Substitutions in a nanobody designed against a phage tail protein

The starting design was a 126-residue nanobody, modelled with all three CDR loops against a mostly loop-built patch of a phage tail protein from Planctomycetota. All the structures and binding outcomes here were computed, and none was measured.

Target, possibly a single domain of the protein: MSSFPTLSVNPDAVGFQQEAATDPTLRNGFENGKVQTRAKFTSVPQKWSFNYSQLSNTDKELIETFERTTVRYGADSFTWVNPVDNASYTVKFGKLVVYTLEDSQQHEWNVQIEIVEV

Starting design: EVQLLESGGGLVQAGDSLRLSCAASGRTKRTAYMGWFRQAPGKEREFVAAIDYSGDNTYYADSVKGRFTISRDNAKNTVYLQMNSLKPEDTAIYYCAALRSLNPNLARRLEEYNYWGQGTQVTVSS

Predicted structure:
Amino acid sequence: MSSFPTLSVNPDAVGFQQEAATDPTLRNGFENGKVQTRAKFTSVPQKWSFNYSQLSNTDKELIETFERTTVRYGADSFTWVNPVDNASYTVKFGKLVVYTLEDSQQHEWNVQIEIVEV
Amino acid sequence: EVQLLESGGGLVQAGDSLRLSCAASGRTKRTAYMGWFRQAPGKEREFVAAIDYSGDNTYYADSVKGRFTISRDNAKNTVYLQMNSLKPEDTAIYYCAALRSLNPNLARRLEEYNYWGQGTQVTVSS
Repeated sequence: MSSFPTLSVNPDAVGFQQEAATDPTLRNGFENGKVQTRAKFTSVPQKWSFNYSQLSNTDKELIETFERTTVRYGADSFTWVNPVDNASYTVKFGKLVVYTLEDSQQHEWNVQIEIVEV
Repeated sequence: EVQLLESGGGLVQAGDSLRLSCAASGRTKRTAYMGWFRQAPGKEREFVAAIDYSGDNTYYADSVKGRFTISRDNAKNTVYLQMNSLKPEDTAIYYCAALRSLNPNLARRLEEYNYWGQGTQVTVSS
């Protein structure tokens, strides 16, 4: 199993988010005057969203090659170390990575990432 | 790539208040924590306070709890330390510092901080 590439920088602290990948409760049963809750998970899969601003072209290419070639746009799972807790997770890309050129003279990128625990 | 500039130090009397400011510039979006540290003459630098980028989580040394308040204004990229009820023991050079790690367990650890200001002198006379 591959691992997310080691970059020269951590993700931005601004906009680093964690949330449950799916709602662990079922609330659609309220129409009968009764809420049906069936949260019977041993753990709820997590989702992380984050970005790298002002990312070098070298680091951007590491992510791009990893997404496109190593894990085939999210077909394959990979190991990711969460920089908040230093714990290792098995994840897939939850959506295509977005690469935005921020400064063509400095060749700096904004790279937006969403990953989902599997 | 982050520059930090402290201001607001000075000479005050015991019981007075001071407000320190730390203006940050450069690639500040990667700094997850900003902190204040101090070094009294002949002593080692010690932790005073820290705040995360959102401002939601604050950390204080026991010696300053209830007297000092850390805050931030992200529009100005500035962190503040409001120091109330100052004592002669608070006399030190106060340093602003920035931490890149997102791990909150490192926010009190001076050896983990990546960027430092030059410091501002606070002197509290009795």

Numbering runs sequentially along each chain, with no antibody scheme. In CDR1, binder R27 lay against target Q54, hydrogen-bonded to it and formed a salt bridge with E108. Binder K29 paired backbone to backbone with target A13, while binder R30 rested on target V9 and hydrogen-bonded to the backbone of S53 and Q54. In CDR2, Y53 leaned on target V14. In CDR3, L102 sat among target A13, P83 and V84, and P104 also met V84. All substitutions below are in the binder.

Think of trial 1, T31I+D56G, as a predicted upgrade to binding over the start. Position 31 in CDR1 only grazed target A13 as either threonine or isoleucine, and position 56 in CDR2 had no lasting contact before or after. The contacts did not explain the gain. Both substitutions were carried forward.

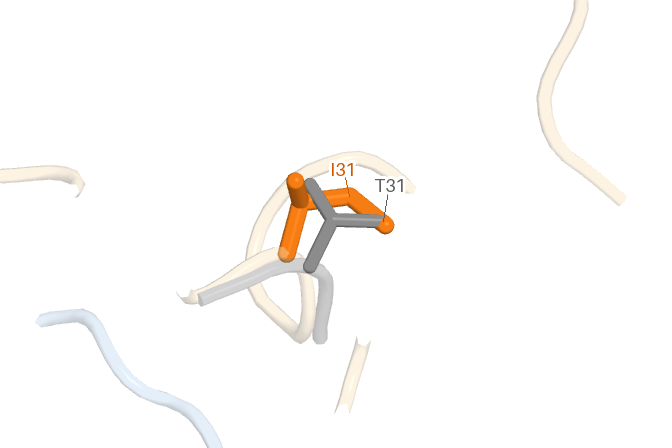
T31I, with no target residue near enough to draw; close-ups show old side chains in gray, new ones in orange and target residues in blue. The close-ups each come from a single predicted structure, whose polar contacts are dashed; only those that persist from model to model count as bonds in the text.

With Y53R+L102R in trial 2, the complex was predicted to form far less readily than with the best design so far. Y53 had covered target V14, and L102 had nestled among target A13, F16, P83 and V84. The variant could not be placed reliably and was dropped. Putting charged arginines against these nonpolar surfaces was probably costly, though their effects could not be separated.

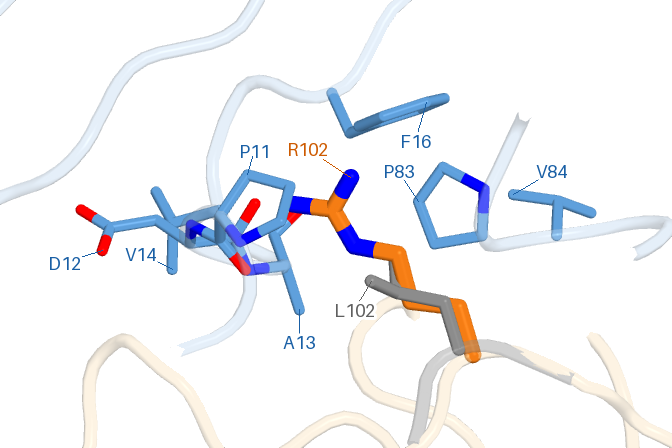
L102R, overlaid on the earlier design's pose, with target A13, F16, P83 and V84.

In trial 3, R27W+S101T+N103F greatly decreased predicted affinity and was discarded. No dependable binding position emerged. Tryptophan cannot reproduce R27's salt bridge to target E108, which may have mattered. In CDR3, S101 had only brushed target N10, and N103 target P83 and V84, but larger side chains there could also have caused crowding.

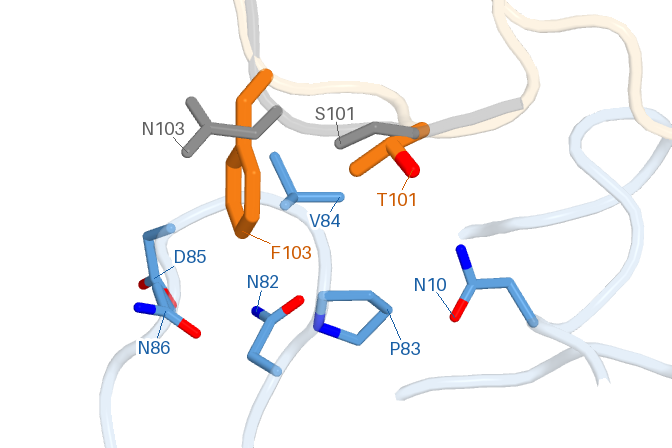
N103F+S101T, overlaid on the earlier design's pose, with target N10, P83, V84 and N86.

Trial 4, R27N+L102V, amounted to a large downgrade in modelled binding and was not kept. How it would sit was uncertain. Asparagine lacks the charge and reach that paired R27 with target E108, and valine is shorter than the leucine that reached target F16 and its neighbors. Either loss could have been responsible.

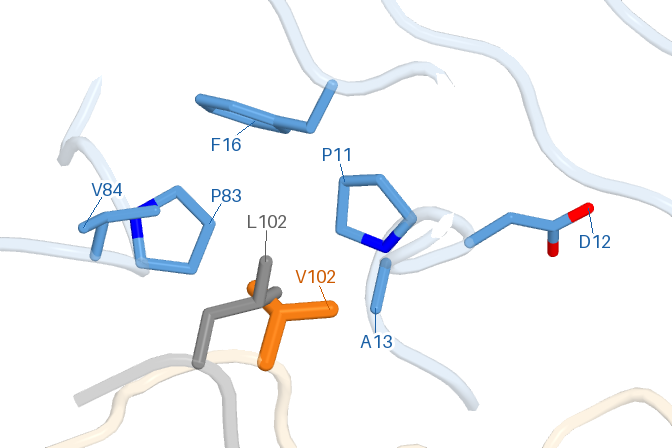
L102V with target A13, F16, P83 and V84.

When the binder took R27K+R100N in trial 5, its complex was expected to form more readily. Lysine gave up arginine's hydrogen bond to target Q54 but still lay against it and kept the salt bridge with E108. In CDR3, R100 had only skimmed target N10, whereas N100 hydrogen-bonded to it through the binder's backbone. That bond may have helped, although neither substitution was tested alone. The pair went into the best design so far.

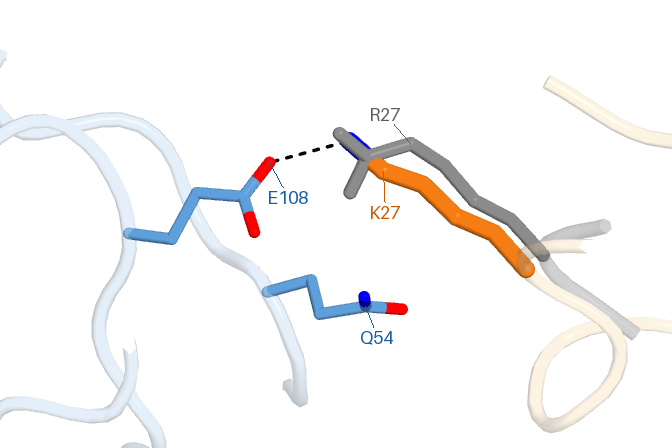
R27K with target Q54 and E108.

In trial 6, N100Y+P104G lowered the computed affinity and was set aside. Y100 made only glancing contact with target N10, without the backbone hydrogen bond, and G104 lost proline's light touch on target V84. Replacing a rigid proline with glycine may also have loosened CDR3.

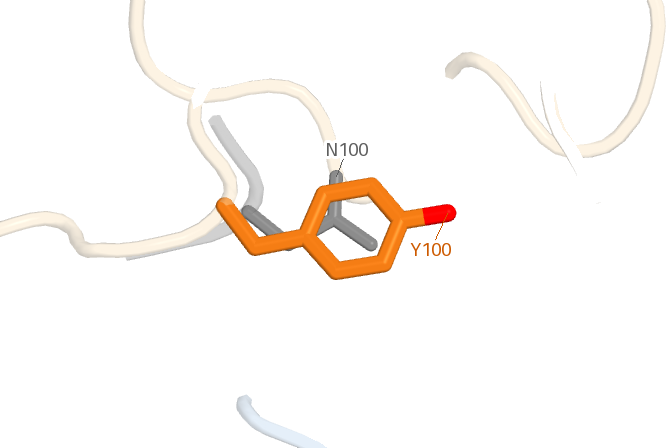
N100Y, with no target residue near enough to draw.

Think of trial 7, K27R+K29S+S101G, as a large predicted downgrade. R27 retained the contacts with target Q54 and E108, and position 101 still just grazed target N10. The clearest difference was at 29. Lysine had lain against target D12 and V14 and paired its backbone with A13 and V14, while serine instead hydrogen-bonded to target D12 and S53. Losing that pairing was a plausible cause, though not isolated. None of the three was kept.

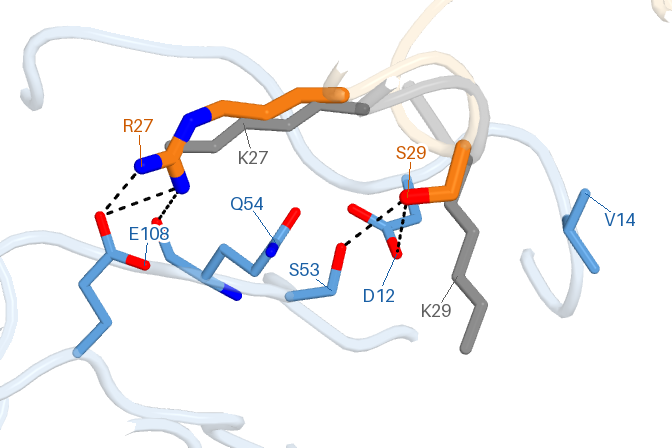
K29S+K27R with target D12, V14, S53, Q54 and E108.

After K29G+I31L+N100S in trial 8, the complex was predicted to form much less readily. The variant had no trustworthy placement and was dropped. Glycine removed the side chain that had rested on target D12 and V14, and its flexibility may have weakened the backbone pairing there. N100's bond to target N10 was also at stake, while I31 had made little contact.

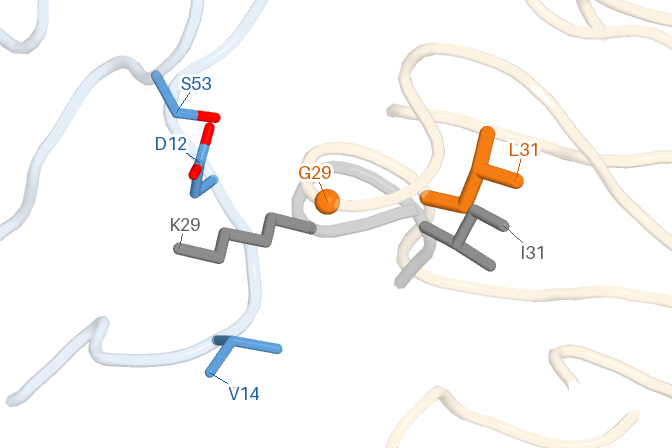
K29G+I31L with target D12, V14 and S53.

The R30I+Y53F change in trial 9 decreased modelled affinity and was not retained. F53 covered target A13 and V14 just as tyrosine had. R30, however, had rested on target V9 and hydrogen-bonded to the backbone of N10, S53 and Q54, whereas I30 merely brushed target D12 and A13. Binder K29 also lost its contact with target D12. New hydrogen bonds from binder K27 and N100 to the target backbone apparently did not compensate. The likelier culprit was isoleucine, whose side chain cannot donate hydrogen bonds.

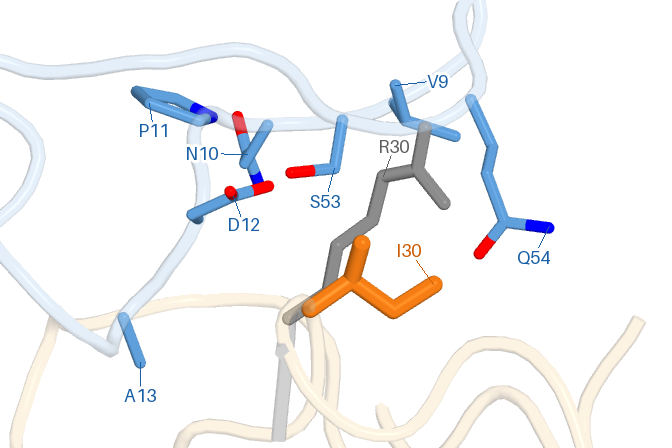
R30I with target V9, N10, D12, A13, S53 and Q54.

Trial 10, Y53F+S54T+S101N, amounted to an upgrade in predicted binding. F53 again lay on target A13 and V14, binder position 54 in CDR2 still had no persistent contact, and N101 added a faint touch on target P83 to the one on N10. These small differences did not clearly explain the gain, but the result strengthened the suspicion that R30I had caused the previous loss. All three joined the best design so far.

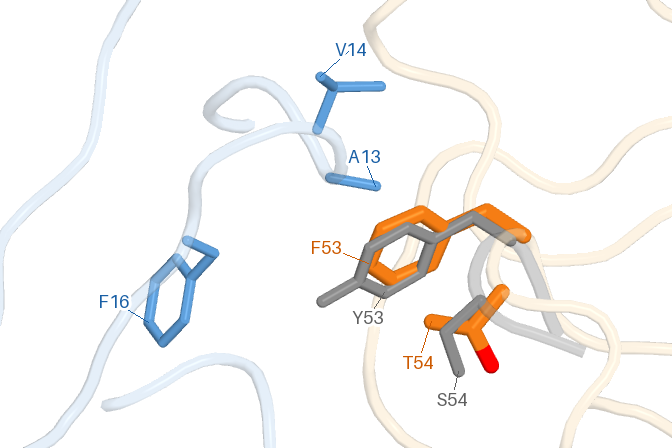
Y53F+S54T with target A13, V14 and F16.

With K27R+F53Y+N100L in trial 11, the complex was expected to form less readily. R27 and Y53 added hydrogen bonds to the target backbone at Q54 and A13 respectively, L100 kept the backbone bond to target N10, and binder P104 settled against target V84. Against those gains, binder R30 lost its bond to the backbone of target N10. That loss may have mattered, but the contacts gave no clear explanation. Extra hydrogen bonds did not guarantee a better prediction, and the variant was dropped.

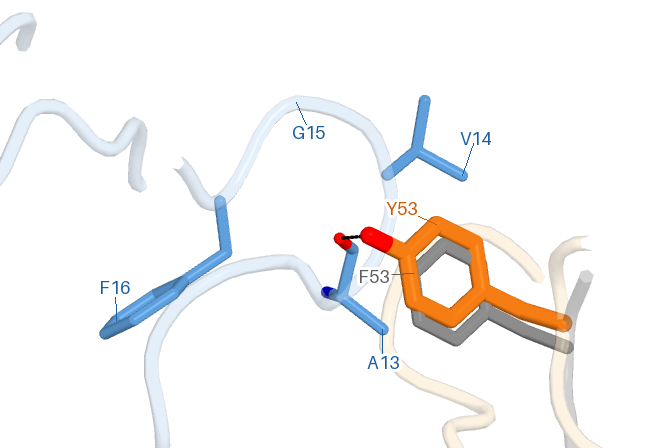
F53Y with target A13, V14, G15 and F16.

In trial 12, R30K+L102I sharply reduced predicted affinity and was discarded. Both substitutions looked conservative, yet the binder had no well-defined position on the target. Lysine keeps the charge but lacks arginine's broad guanidinium group, which probably let R30 bridge the backbone of target N10, S53 and Q54. Isoleucine branches closer to the backbone than leucine and may have fitted the nonpolar patch differently.

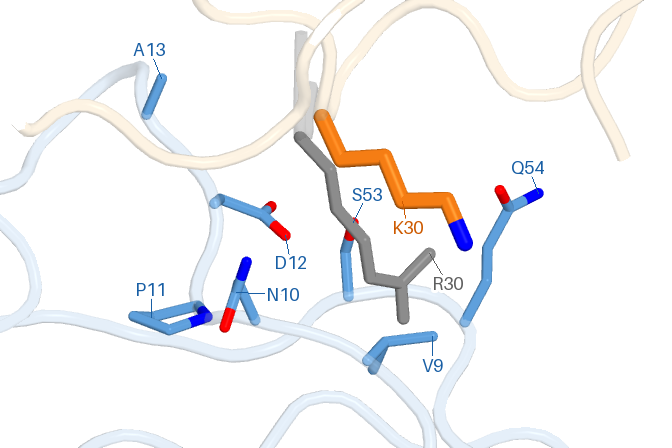
R30K with target V9, N10, S53 and Q54.

Think of trial 13, A32G+L102I+N103S, as a downgrade to computed binding. I102 still met target A13, F16, P83 and V84, and position 32 in CDR1 still grazed target A13. N103 had by then been pairing its backbone with target P83, and serine lost that bond, only skimming P83 and V84. This may have contributed, and the variant was not kept. Since isoleucine could occupy the patch here, R30K became the stronger suspect in trial 12.

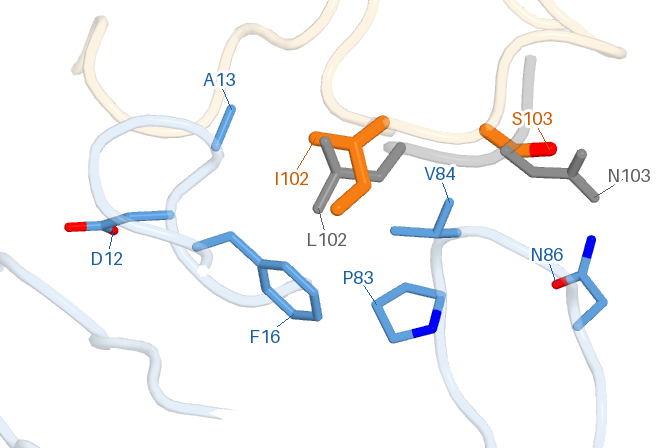
L102I+N103S with target A13, F16, P83 and V84.

When the binder took K29R+L102F in trial 14, its complex was predicted to form far less readily. No reliable arrangement was found, and the variant was set aside. Phenylalanine is nonpolar but may have been too bulky for leucine's place beside target F16 and P83. Arginine could also have disturbed the way K29 lay on target D12 and paired with A13 and V14.

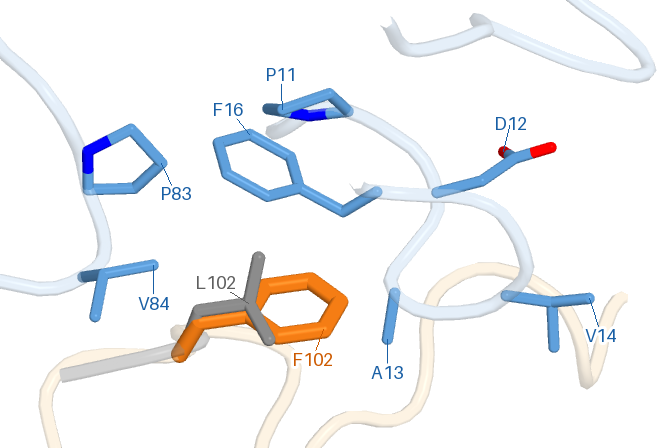
L102F, overlaid on the earlier design's pose, with target A13, F16, P83 and V84.

The K27R+L102P change in trial 15 greatly decreased modelled affinity and was dropped. Its placement was unresolved. Arginine at 27 had reached target E108 in earlier designs, so proline seemed the more likely problem. It constrains the backbone and cannot extend into the nonpolar patch as leucine did.

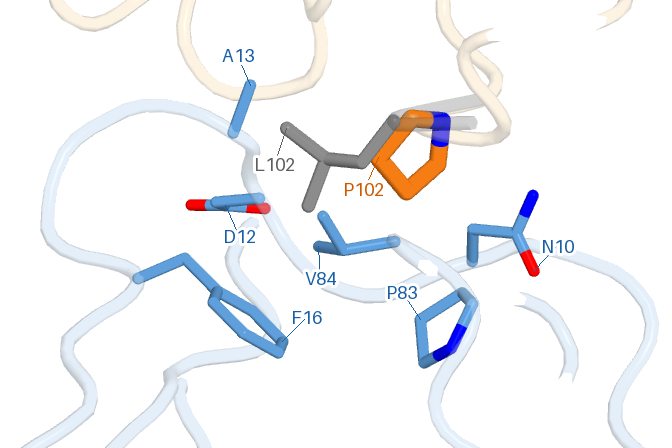
L102P with target A13, F16, P83 and V84.

Trial 16, K27L+I31F+A32S, came out as a large downgrade in predicted binding and was not retained. L27 still lay against target Q54 but could not form the salt bridge with E108. F31 and S32 only brushed target A13, like their predecessors. Elsewhere, binder N100 engaged target N10 more closely, but K29 lost its contact with target D12 and R30 its bond to target N10. The missing charge and a disturbed CDR1 were both plausible causes.

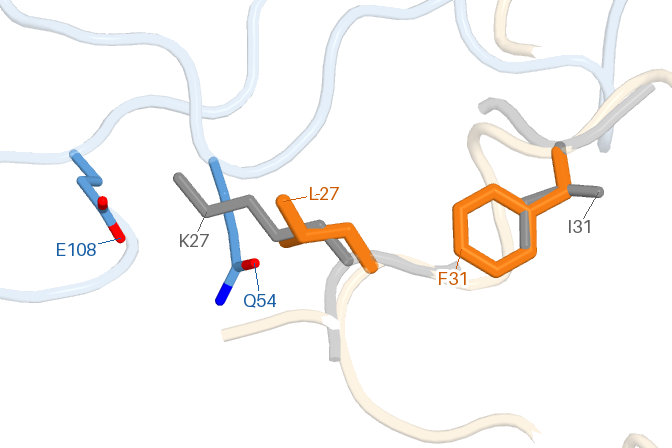
K27L+I31F with target Q54 and E108.

After R30A+L102N in trial 17, the complex was expected to form much less readily. This variant could not be positioned with any certainty and was discarded. Alanine removed the group that had hydrogen-bonded to the target backbone, and asparagine put a polar amide where leucine had met nonpolar side chains. Both CDR1 and CDR3 probably lost an anchor.

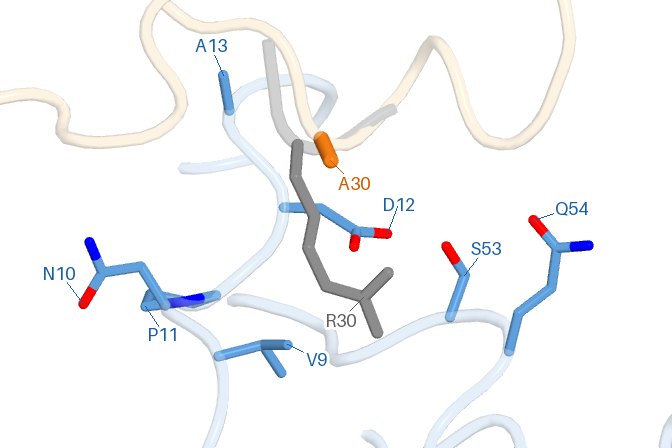
R30A, overlaid on the earlier design's pose, with target V9, N10, S53 and Q54.

In trial 18, F53K+N101F steeply lowered computed affinity and was not kept. The binding geometry was unclear. Lysine replaced the ring on target A13 and V14 with a flexible, charged side chain, probably a poor match for that surface. Phenylalanine at 101 added bulk where asparagine had only lightly met target N10 and P83, so it may have shared the blame.

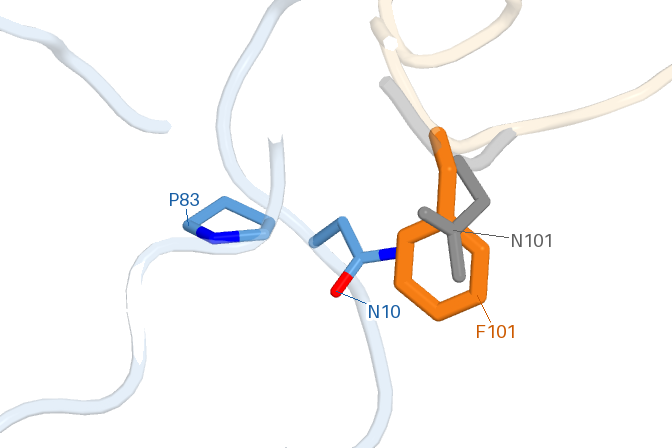
N101F with target N10 and P83.

The best design overall came from trial 10 and carried R27K+T31I+Y53F+S54T+D56G+R100N+S101N. It was predicted to bind far better than the start, and its interface was modelled with confidence.

Final design: EVQLLESGGGLVQAGDSLRLSCAASGKTKRIAYMGWFRQAPGKEREFVAAIDFTGGNTYYADSVKGRFTISRDNAKNTVYLQMNSLKPEDTAIYYCAALNNLNPNLARRLEEYNYWGQGTQVTVSS

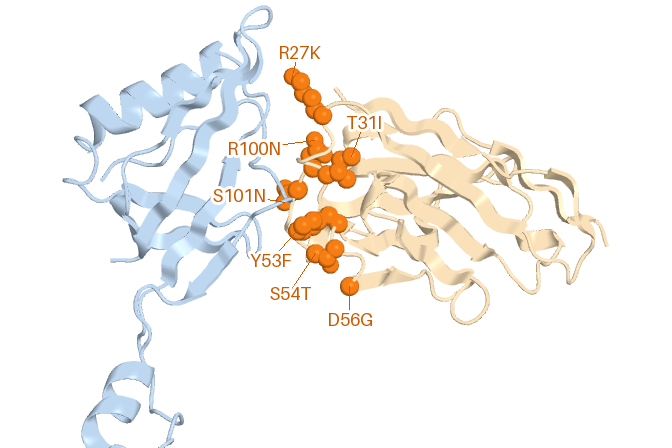
The whole final complex, with the target in pale blue, the binder in pale orange and side chains that differ from the start as orange spheres.

For this target, the predictions favored a CDR1 with three positively charged residues doing different jobs. K27 lay on target Q54 and paired with E108, a salt bridge that arginine could also make. K29 rested on target D12 while its backbone bonded to A13 and V14. R30 covered target V9 and bonded to the backbone of N10, S53 and Q54, and every variant that replaced it fared worse, even with lysine.

On the nonpolar surfaces, the predictions favored an aromatic ring at binder position 53 over target A13 and V14, with phenylalanine in the best design, and leucine at 102 among target A13, F16, P83 and V84. Around that leucine, binder N100 and N103 supplied backbone hydrogen bonds to target N10 and P83.

The predictions argued against losing the charge at binder position 27, replacing K29 or R30, putting a positive charge at 53, or changing the size, shape or polarity of L102. Because every trial combined substitutions, these preferences remain inferences. Each predicted gain preserved K29, R30, L102, the ring at 53 and the salt bridge to target E108 while adjusting the residues around them.